The target is a muconolactone isomerase domain-containing protein from an unclassified Chloroflexota bacterium, and the sequence used may be just one domain of it. The binder is a nanobody, numbered sequentially along its chain rather than by an antibody scheme.

Target sequence: MQFLVLTKAGTTNLPPQVMLQLVRQTFEMVLEKREPRIKQAFSFAGERAGAFIIEAGSAEELSDIVSNLPFSGVVDVSIHALTTTEQALKTIKNAEQRVAQMAPAMGR

Starting nanobody: QVQLVESGGGLVQSGDSLRLSCTASGRNSGIYLAGWYRQAPGKRRELVADISSNGFAGYADSVKGRFTISRDNTKDTVYLQMNSLKPEDTAVYYCNAYILSTRRDYWGKGTQVTVSS

In silico complex, binder last:
């Protein structure tokens, strides 16, 4: 199961050096593949934020991965479970069928 | 008030080892991010090694494979094991720590490491 994990600078006022060190350590951990369940990582151009694509089998496993990031204590995290475009299309087609079945009785 | 207390510096020969220690004293505050910096005469202070609260260690290229940073959270202590010392390692070594409970960055007074050829 894949998750999109968004991180952004938290409300904690950190010395700039500390934040930079934690961010560098997090990028090094990812680039050195020390956590292989992180499949991709991105920095936002123009924002102090990032994104990870993480593969985990449970919320507990995902929480463990995220809590082990060097900067986890000083960023705000939001988590989005992902599905495929193919599965999303199947879901939409089923919803279209349900809406068509709800077509009003004539004259309503 | 939090203070960083360093120990372990000295004068050694090329090829020798030293172990530096840095202990946070004062209030019972955990070290969140810690590191060792060094400054040689006429040079800028540079990061040597750092270690996060989860134990991930980073190293400057010039010391990778020779130096090992570690921490003992139960003692609020960070160690730098310096092996295969070279004259180029001669510097004042400073402990640095960010303490999350105080949300402040702290520096030790520095300890001299001198490596003779």
């Amino acid at each position: 199961m894949q998750f999109l994990v968004l991180t952004k600078a938290g409300t904690t006022n950190l010395p700039p050096q500390v934040m930079l060190q934690l961010v560098r350590q997090t990028f090094e951990m990812v680039l050195e593949k020390r956590e292989p369940r992180i499949k991709q990582a991105f920095s936002f151009a123009g924002e102090r934020a990032g994104a990870f694509i993480i593969e985990a089998g449970s919320a507990e496993e995902l929480s463990d991965i995220v809590s082990n990031l060097p900067f986890s204590g000083v960023v705000d995290v939001s988590i989005h479970a992902l599905t495929t475009t193919e599965q999303a299309l199947k879901t939409i087609k089923n919803a279209e069928q349900r809406v068509a079945q709800m077509a009003p009785a004539m004259g309503r | 008030q939090v203070q960083l207390v360093e120990s372990g510096g000295g004068l050694v020969q090329s090829g020798d080892s030293l172990r530096l220690s840095c202990t946070a004293s004062g209030r019972n505050s955990g070290i969140y991010l810690a590191g060792w910096y060094r400054q040689a005469p006429g040079k800028r202070r540079e990061l040597v090694a750092d270690i996060s609260s989860n134990g991930f260690a980073g190293y400057a290229d010039s010391v990778k494979g020779r130096f090992t940073i570690s921490r003992d959270n139960t003692k609020d202590t960070v160690y730098l094991q310096m092996n295969s010392l070279k004259p180029e390692d001669t510097a004042v070594y400073y402990c640095n720590a960010y303490i999350l409970s105080t949300r402040r960055d702290y520096w030790g007074k520095g300890t001299q490491v001198t490596v003779s050829s």

The site on the target combines a helical face, running from Q17 to E32, with neighbouring loop residues, including L14 and P15, and a second stretch from S67 to V74. All structures and binding outcomes here are computed predictions, not measurements. The starting nanobody has no reliably modelled position on the target. Each round makes replacements in the best nanobody so far, called the parent.

## Round 1: F56Y and D105L

With F56Y in CDR2 and D105L in CDR3, predicted binding is much stronger. The nanobody now takes a defined position. Its Y56 lies against target Q25, E28, M29 and R34, hydrogen-bonds to E32, and makes a backbone hydrogen bond with Q25. Binder L105 only brushes target Q17 and V18. Tyrosine's hydroxyl plausibly suits this polar patch, although neither replacement is tested alone. Both enter the parent.

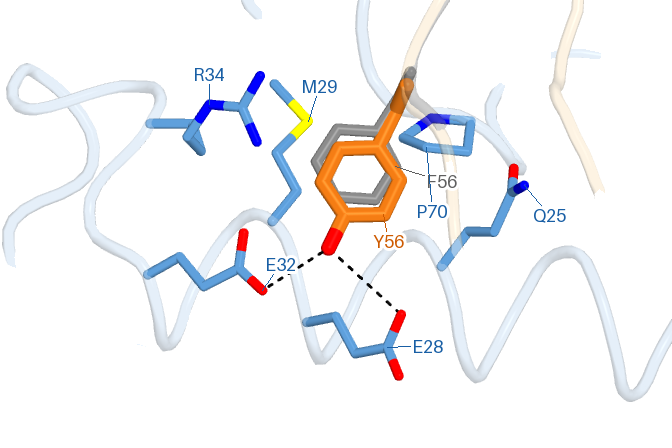
F56Y near target Q25, E28, M29, E32 and R34, with the old side chain gray, the new one orange and target residues blue. Each close-up shows one of several predicted models, with close polar atoms joined by dashes; the text goes by what most predictions agree on, which may be fewer bonds.

## Round 2: D50Y, Y56N and N96H

Combining D50Y and Y56N in CDR2 with N96H in CDR3 is predicted to diminish binding sharply. The model can no longer place the nanobody reliably. In the parent, D50 forms a salt bridge with target R24 and hydrogen-bonds to Q21 and Q25, while binder N96 bonds to target Q17. Losing the charge at 50 and the ring at 56 could each be costly. The parent stays.

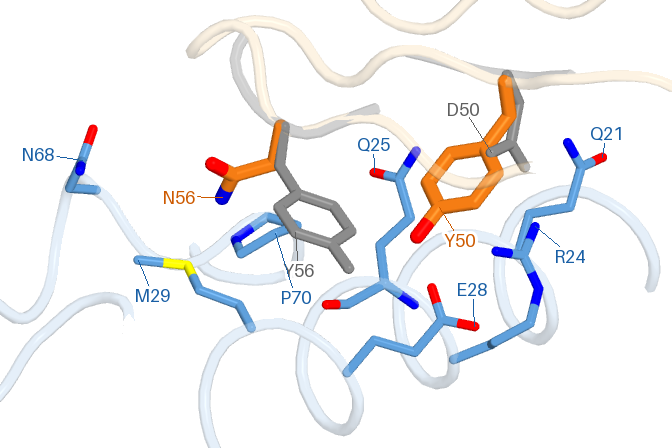
Y56N and D50Y, laid onto the parent's pose, near target Q21, R24, Q25 and M29.

## Round 3: S52D and Y56H

The modelled interaction gets far weaker with S52D and Y56H, both in CDR2. No dependable arrangement emerges. The parent's S52 hydrogen-bonds to target Q25 and touches P70, a spot that may accommodate a charge poorly, and histidine lacks the reach of tyrosine. Neither replacement is kept.

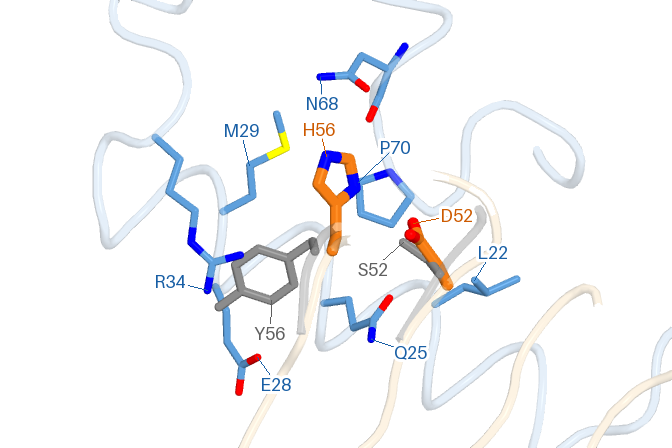
Y56H and S52D near target Q25, E28, M29 and P70.

## Round 4: G30S and L105H

G30S in CDR1, together with L105H, leaves predicted binding much weaker. The docking becomes uncertain, although the parent's G30 has no consistent target contact and its L105 only grazes target Q17 and V18. These contacts do not explain so large a loss. The pair is dropped.

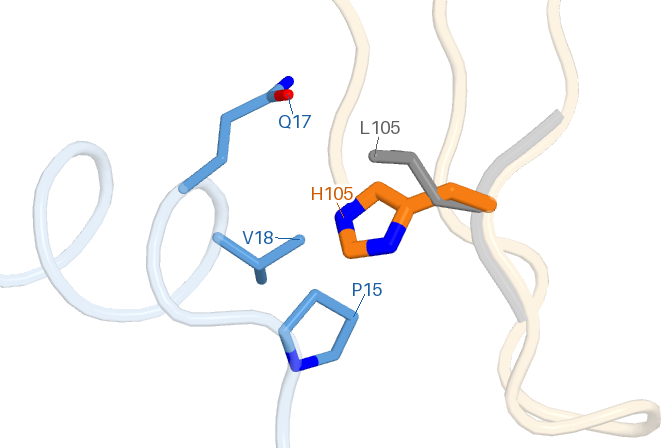
L105H, laid onto the parent's pose, near target P15, Q17 and V18.

## Round 5: S52N, N96P and Y98G

Making S52N, N96P and Y98G at once is predicted to diminish binding greatly. Again the complex is ill defined. Glycine removes the CDR3 ring that covers target L14, P15 and V18, and proline cannot reproduce the hydrogen bond from binder N96 to target Q17. Any of the three replacements could contribute, and all are discarded.

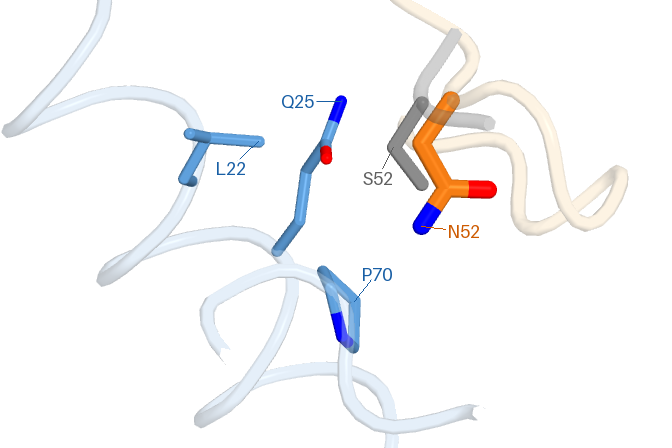
S52N near target L22, Q25 and P70.

## Round 6: D50F, Y56R and N96Y

For D50F, Y56R and N96Y, the modelled interaction gets far weaker. The nanobody has no trustworthy placement. As in round 2, the acid paired with target R24 disappears along with the ring beside target M29. The new arginine might also be repelled by target R34. The parent is unchanged.

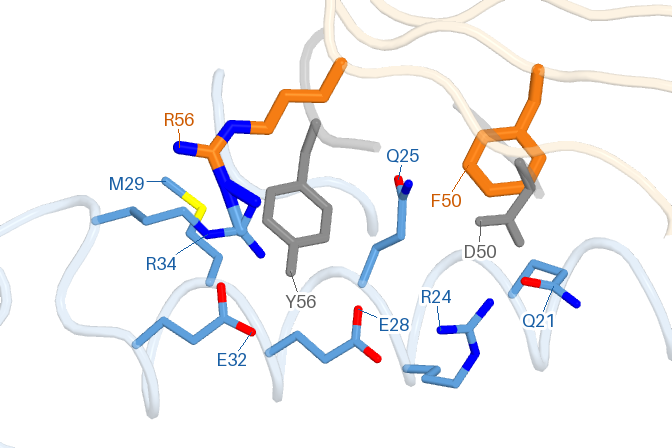
Y56R and D50F near target R24, Q25, M29 and R34.

## Round 7: L33W

L33W in CDR1 is predicted to diminish binding. The leucine nestles against target V18, Q21 and L22, whereas tryptophan misses L22. CDR2 suffers too: binder D50 and S52 lose hydrogen bonds to target Q21 and Q25, respectively, and binder N54 leaves target P70. The large ring probably crowds the helix and displaces its neighbours, so leucine stays.

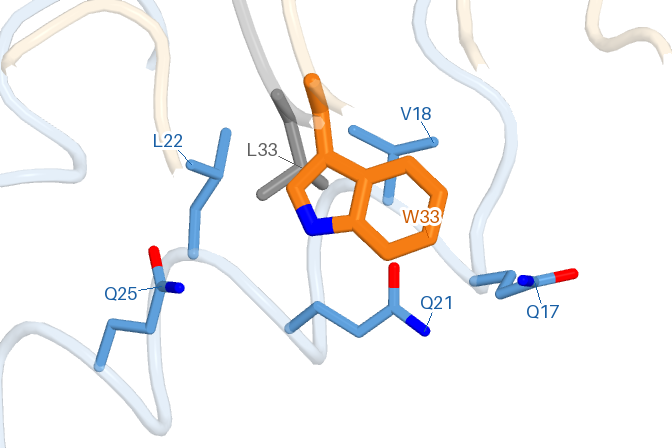
L33W near target V18, Q21, L22 and Q25.

## Round 8: Y98F

With Y98F in CDR3, predicted binding is stronger. Both rings cover target L14, P15 and V18, a nonpolar patch where shedding a hydroxyl may lower the cost of burial. Binder L105 now settles against target V18. The gain comes even though binder N96 loses its hydrogen bond to target Q17 and binder N54 no longer touches target P70. F98 joins the parent.

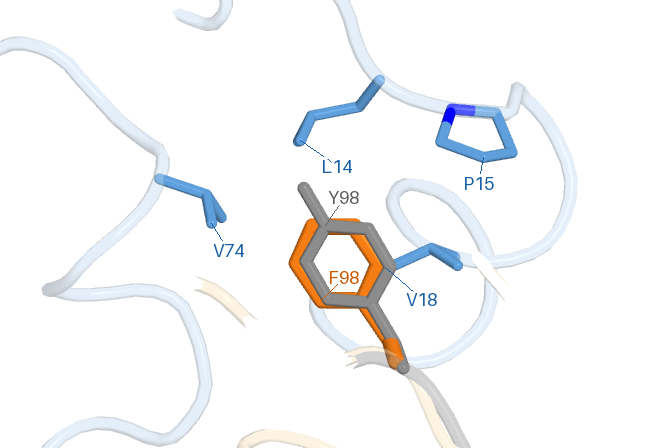
Y98F near target L14, P15, V18 and V74.

## Round 9: Y32F, N54H and R103E

The modelled interaction gets much weaker with Y32F, N54H and R103E, one in each CDR. Binder F32 still touches target L22 but lacks the tyrosine's hydrogen bonds to the P70 and G73 backbone. Binder H54 bonds to the backbone of target S67 instead of N68, and E103 loses the arginine's faint contact with target P15. Several CDR2 bonds to target Q25 also vanish. None of the three is retained.

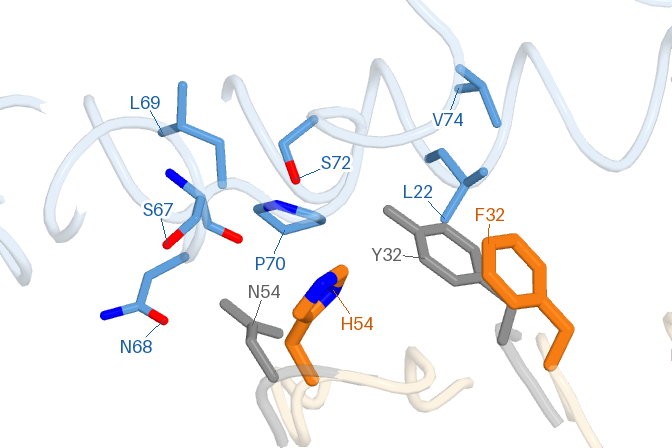
Y32F and N54H near target L22, S67, N68 and P70.

## Round 10: N54H and N96Q

Pairing N54H with N96Q is predicted to diminish binding. The histidine again bonds to the target S67 backbone, here also touching N68 and P70, and the same bonds to target Q25 disappear. Binder Q96 gains a hydrogen bond to target Q21. The loss is smaller than in round 9, which hints that Y32F or R103E does additional harm there. The parent stands.

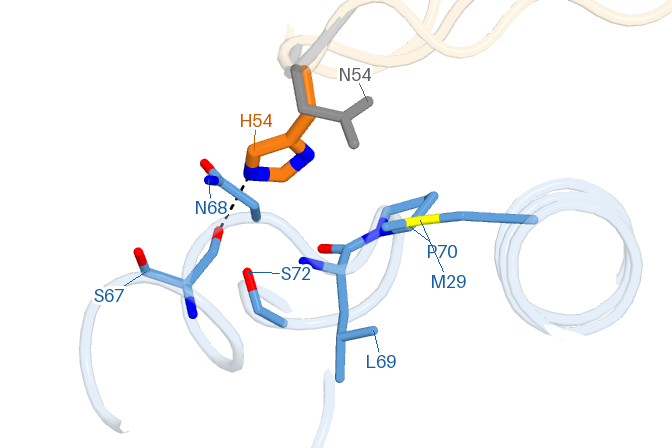
N54H near target S67, N68, L69 and P70.

## Round 11: S52A

Predicted binding is essentially unchanged by S52A. Alanine keeps the contact with target P70 but gives up the hydrogen bond to Q25, and a few neighbouring contacts loosen. The serine hydroxyl therefore appears dispensable. With no clear gain, the parent keeps S52.

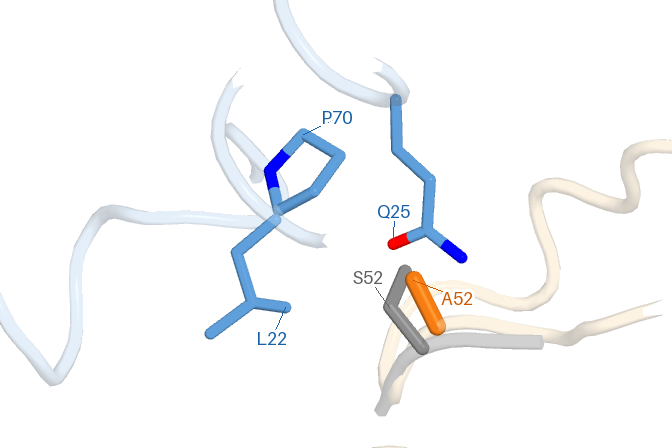
S52A near target L22, Q25 and P70.

## Round 12: G58S and R103E

G58S in CDR2 plus R103E makes predicted binding weaker. Where glycine scarcely meets the helix, serine hydrogen-bonds to target R24 and E28, but binder Y56 loses its own bond to E28. Binder E103 only skims target T12. Added hydrogen bonds evidently do not guarantee a predicted gain, and the pair is set aside.

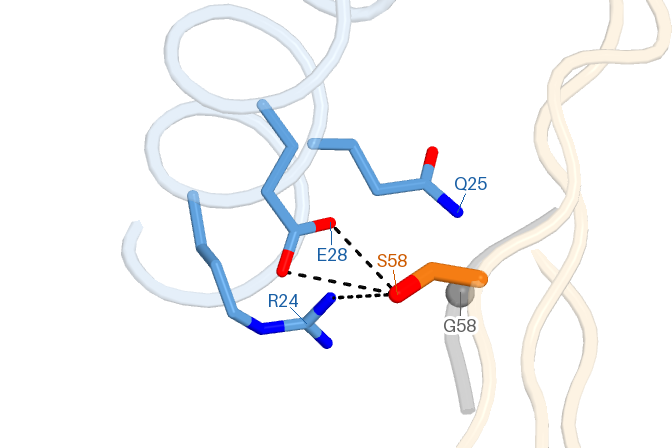
G58S near target R24, Q25 and E28.

## Round 13: I51Y and N54T

The modelled interaction gets weaker with I51Y and N54T in CDR2. Binder position 51 remains at the fringe of target Q25. Threonine touches target N68 and P70 but lacks the asparagine's hydrogen bond to the N68 backbone, and nearby contacts rearrange. That missing bond may matter, though I51Y could share the cost. Neither is adopted.

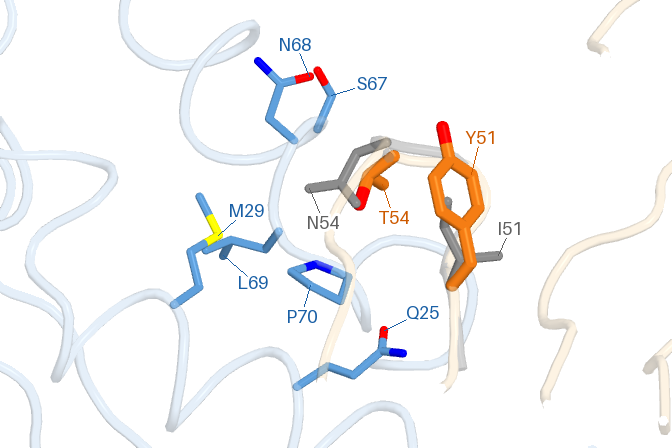
N54T and I51Y near target Q25, N68 and P70.

## Round 14: S52A, S53R and N96Q

Together, S52A, S53R and N96Q are predicted to boost binding. In CDR2, A52 rests against target P70, and R53 reaches the target S67 backbone, whereas S53 has no lasting contact. In CDR3, Q96 hydrogen-bonds to target Q21, while the shorter asparagine only grazes Q17. Backbone hydrogen bonds from binder D50 and Y56 to target Q25 are lost, so these seem inessential. Since S52A alone is neutral, the gain probably involves R53, Q96 or both. All three enter the parent.

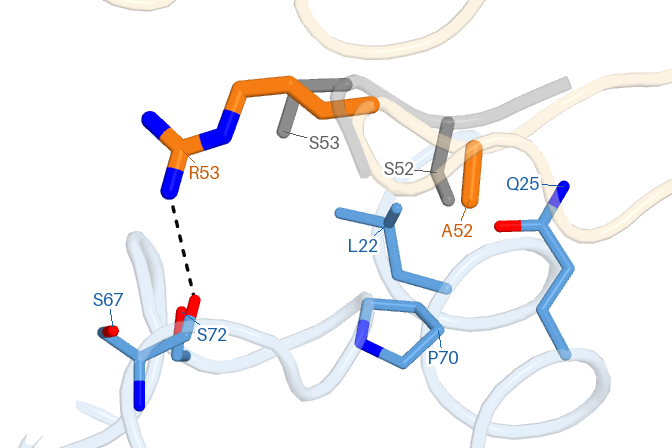
S52A and S53R near target Q25, S67, P70 and S72.

## Round 15: I51V and R53H

I51V with R53H leaves the modelled interaction about the same. Valine, like isoleucine, hardly meets target Q25. Histidine trades the bond to the target S67 backbone for one to the L69 backbone and leans against N68 and P70. This stretch seems to offer alternative ways to anchor binder position 53. The parent is retained.

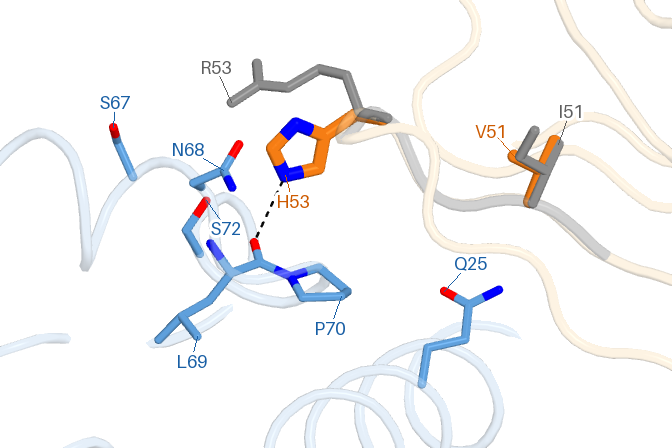
R53H and I51V near target Q25, S67, N68, L69 and P70.

## Round 16: R103Q

R103Q in CDR3 makes little difference to predicted binding. The parent's arginine lies against target T12, and glutamine only brushes it, suggesting that neither this contact nor the positive charge matters much. The parent keeps R103.

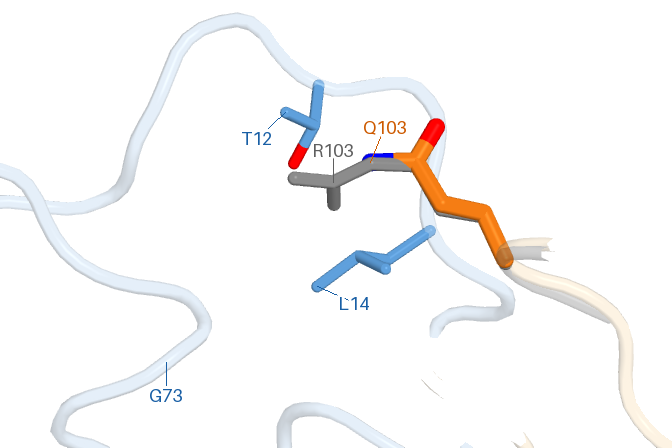
R103Q near target T12, L14 and G73.

## What the target favors

The best design is the one from round 14, carrying S52A, S53R, F56Y, N96Q, Y98F and D105L. Its predicted binding is much stronger than that of the starting nanobody, although confidence in the modelled interface is only moderate.

Final nanobody: QVQLVESGGGLVQSGDSLRLSCTASGRNSGIYLAGWYRQAPGKRRELVADIARNGYAGYADSVKGRFTISRDNTKDTVYLQMNSLKPEDTAVYYCQAFILSTRRLYWGKGTQVTVSS

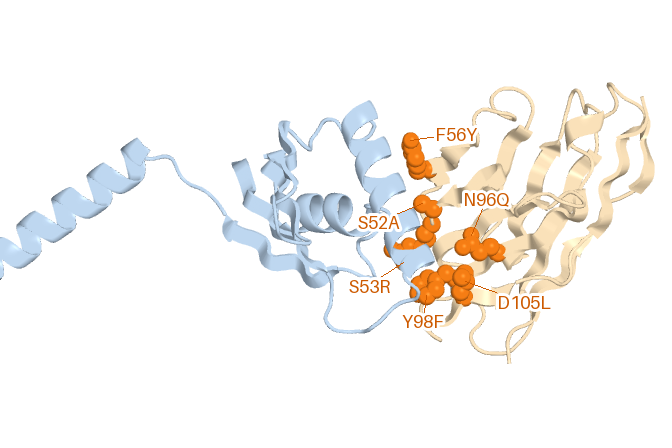
The whole final complex, with the target pale blue, the binder pale orange and the side chains that differ from the start as orange spheres.

The predictions favor nonpolar side chains of measured size over the patch formed by target L14, V18 and L22. The binder supplies leucine at 33, phenylalanine at 98 and leucine at 105. Single replacements argue against tryptophan at 33 and against a hydroxyl on the ring at 98.

Along the polar part of the target helix, the models favor an acid at binder position 50 to pair with target R24, and a tyrosine at 56 to span target Q25 to R34 and bond to E32. Binder Q96 and framework Y37 add hydrogen bonds to target Q21 and Q17, respectively. At target S67 to G73, the favored partners hydrogen-bond to the backbone: binder Y32, N54, and arginine or histidine at 53. A small residue at binder position 52 fits beside target P70.

The predictions discourage replacing binder Y32, D50, N54 or Y56, or placing glutamate at 103, though this evidence comes from combined replacements that cannot single out one cause.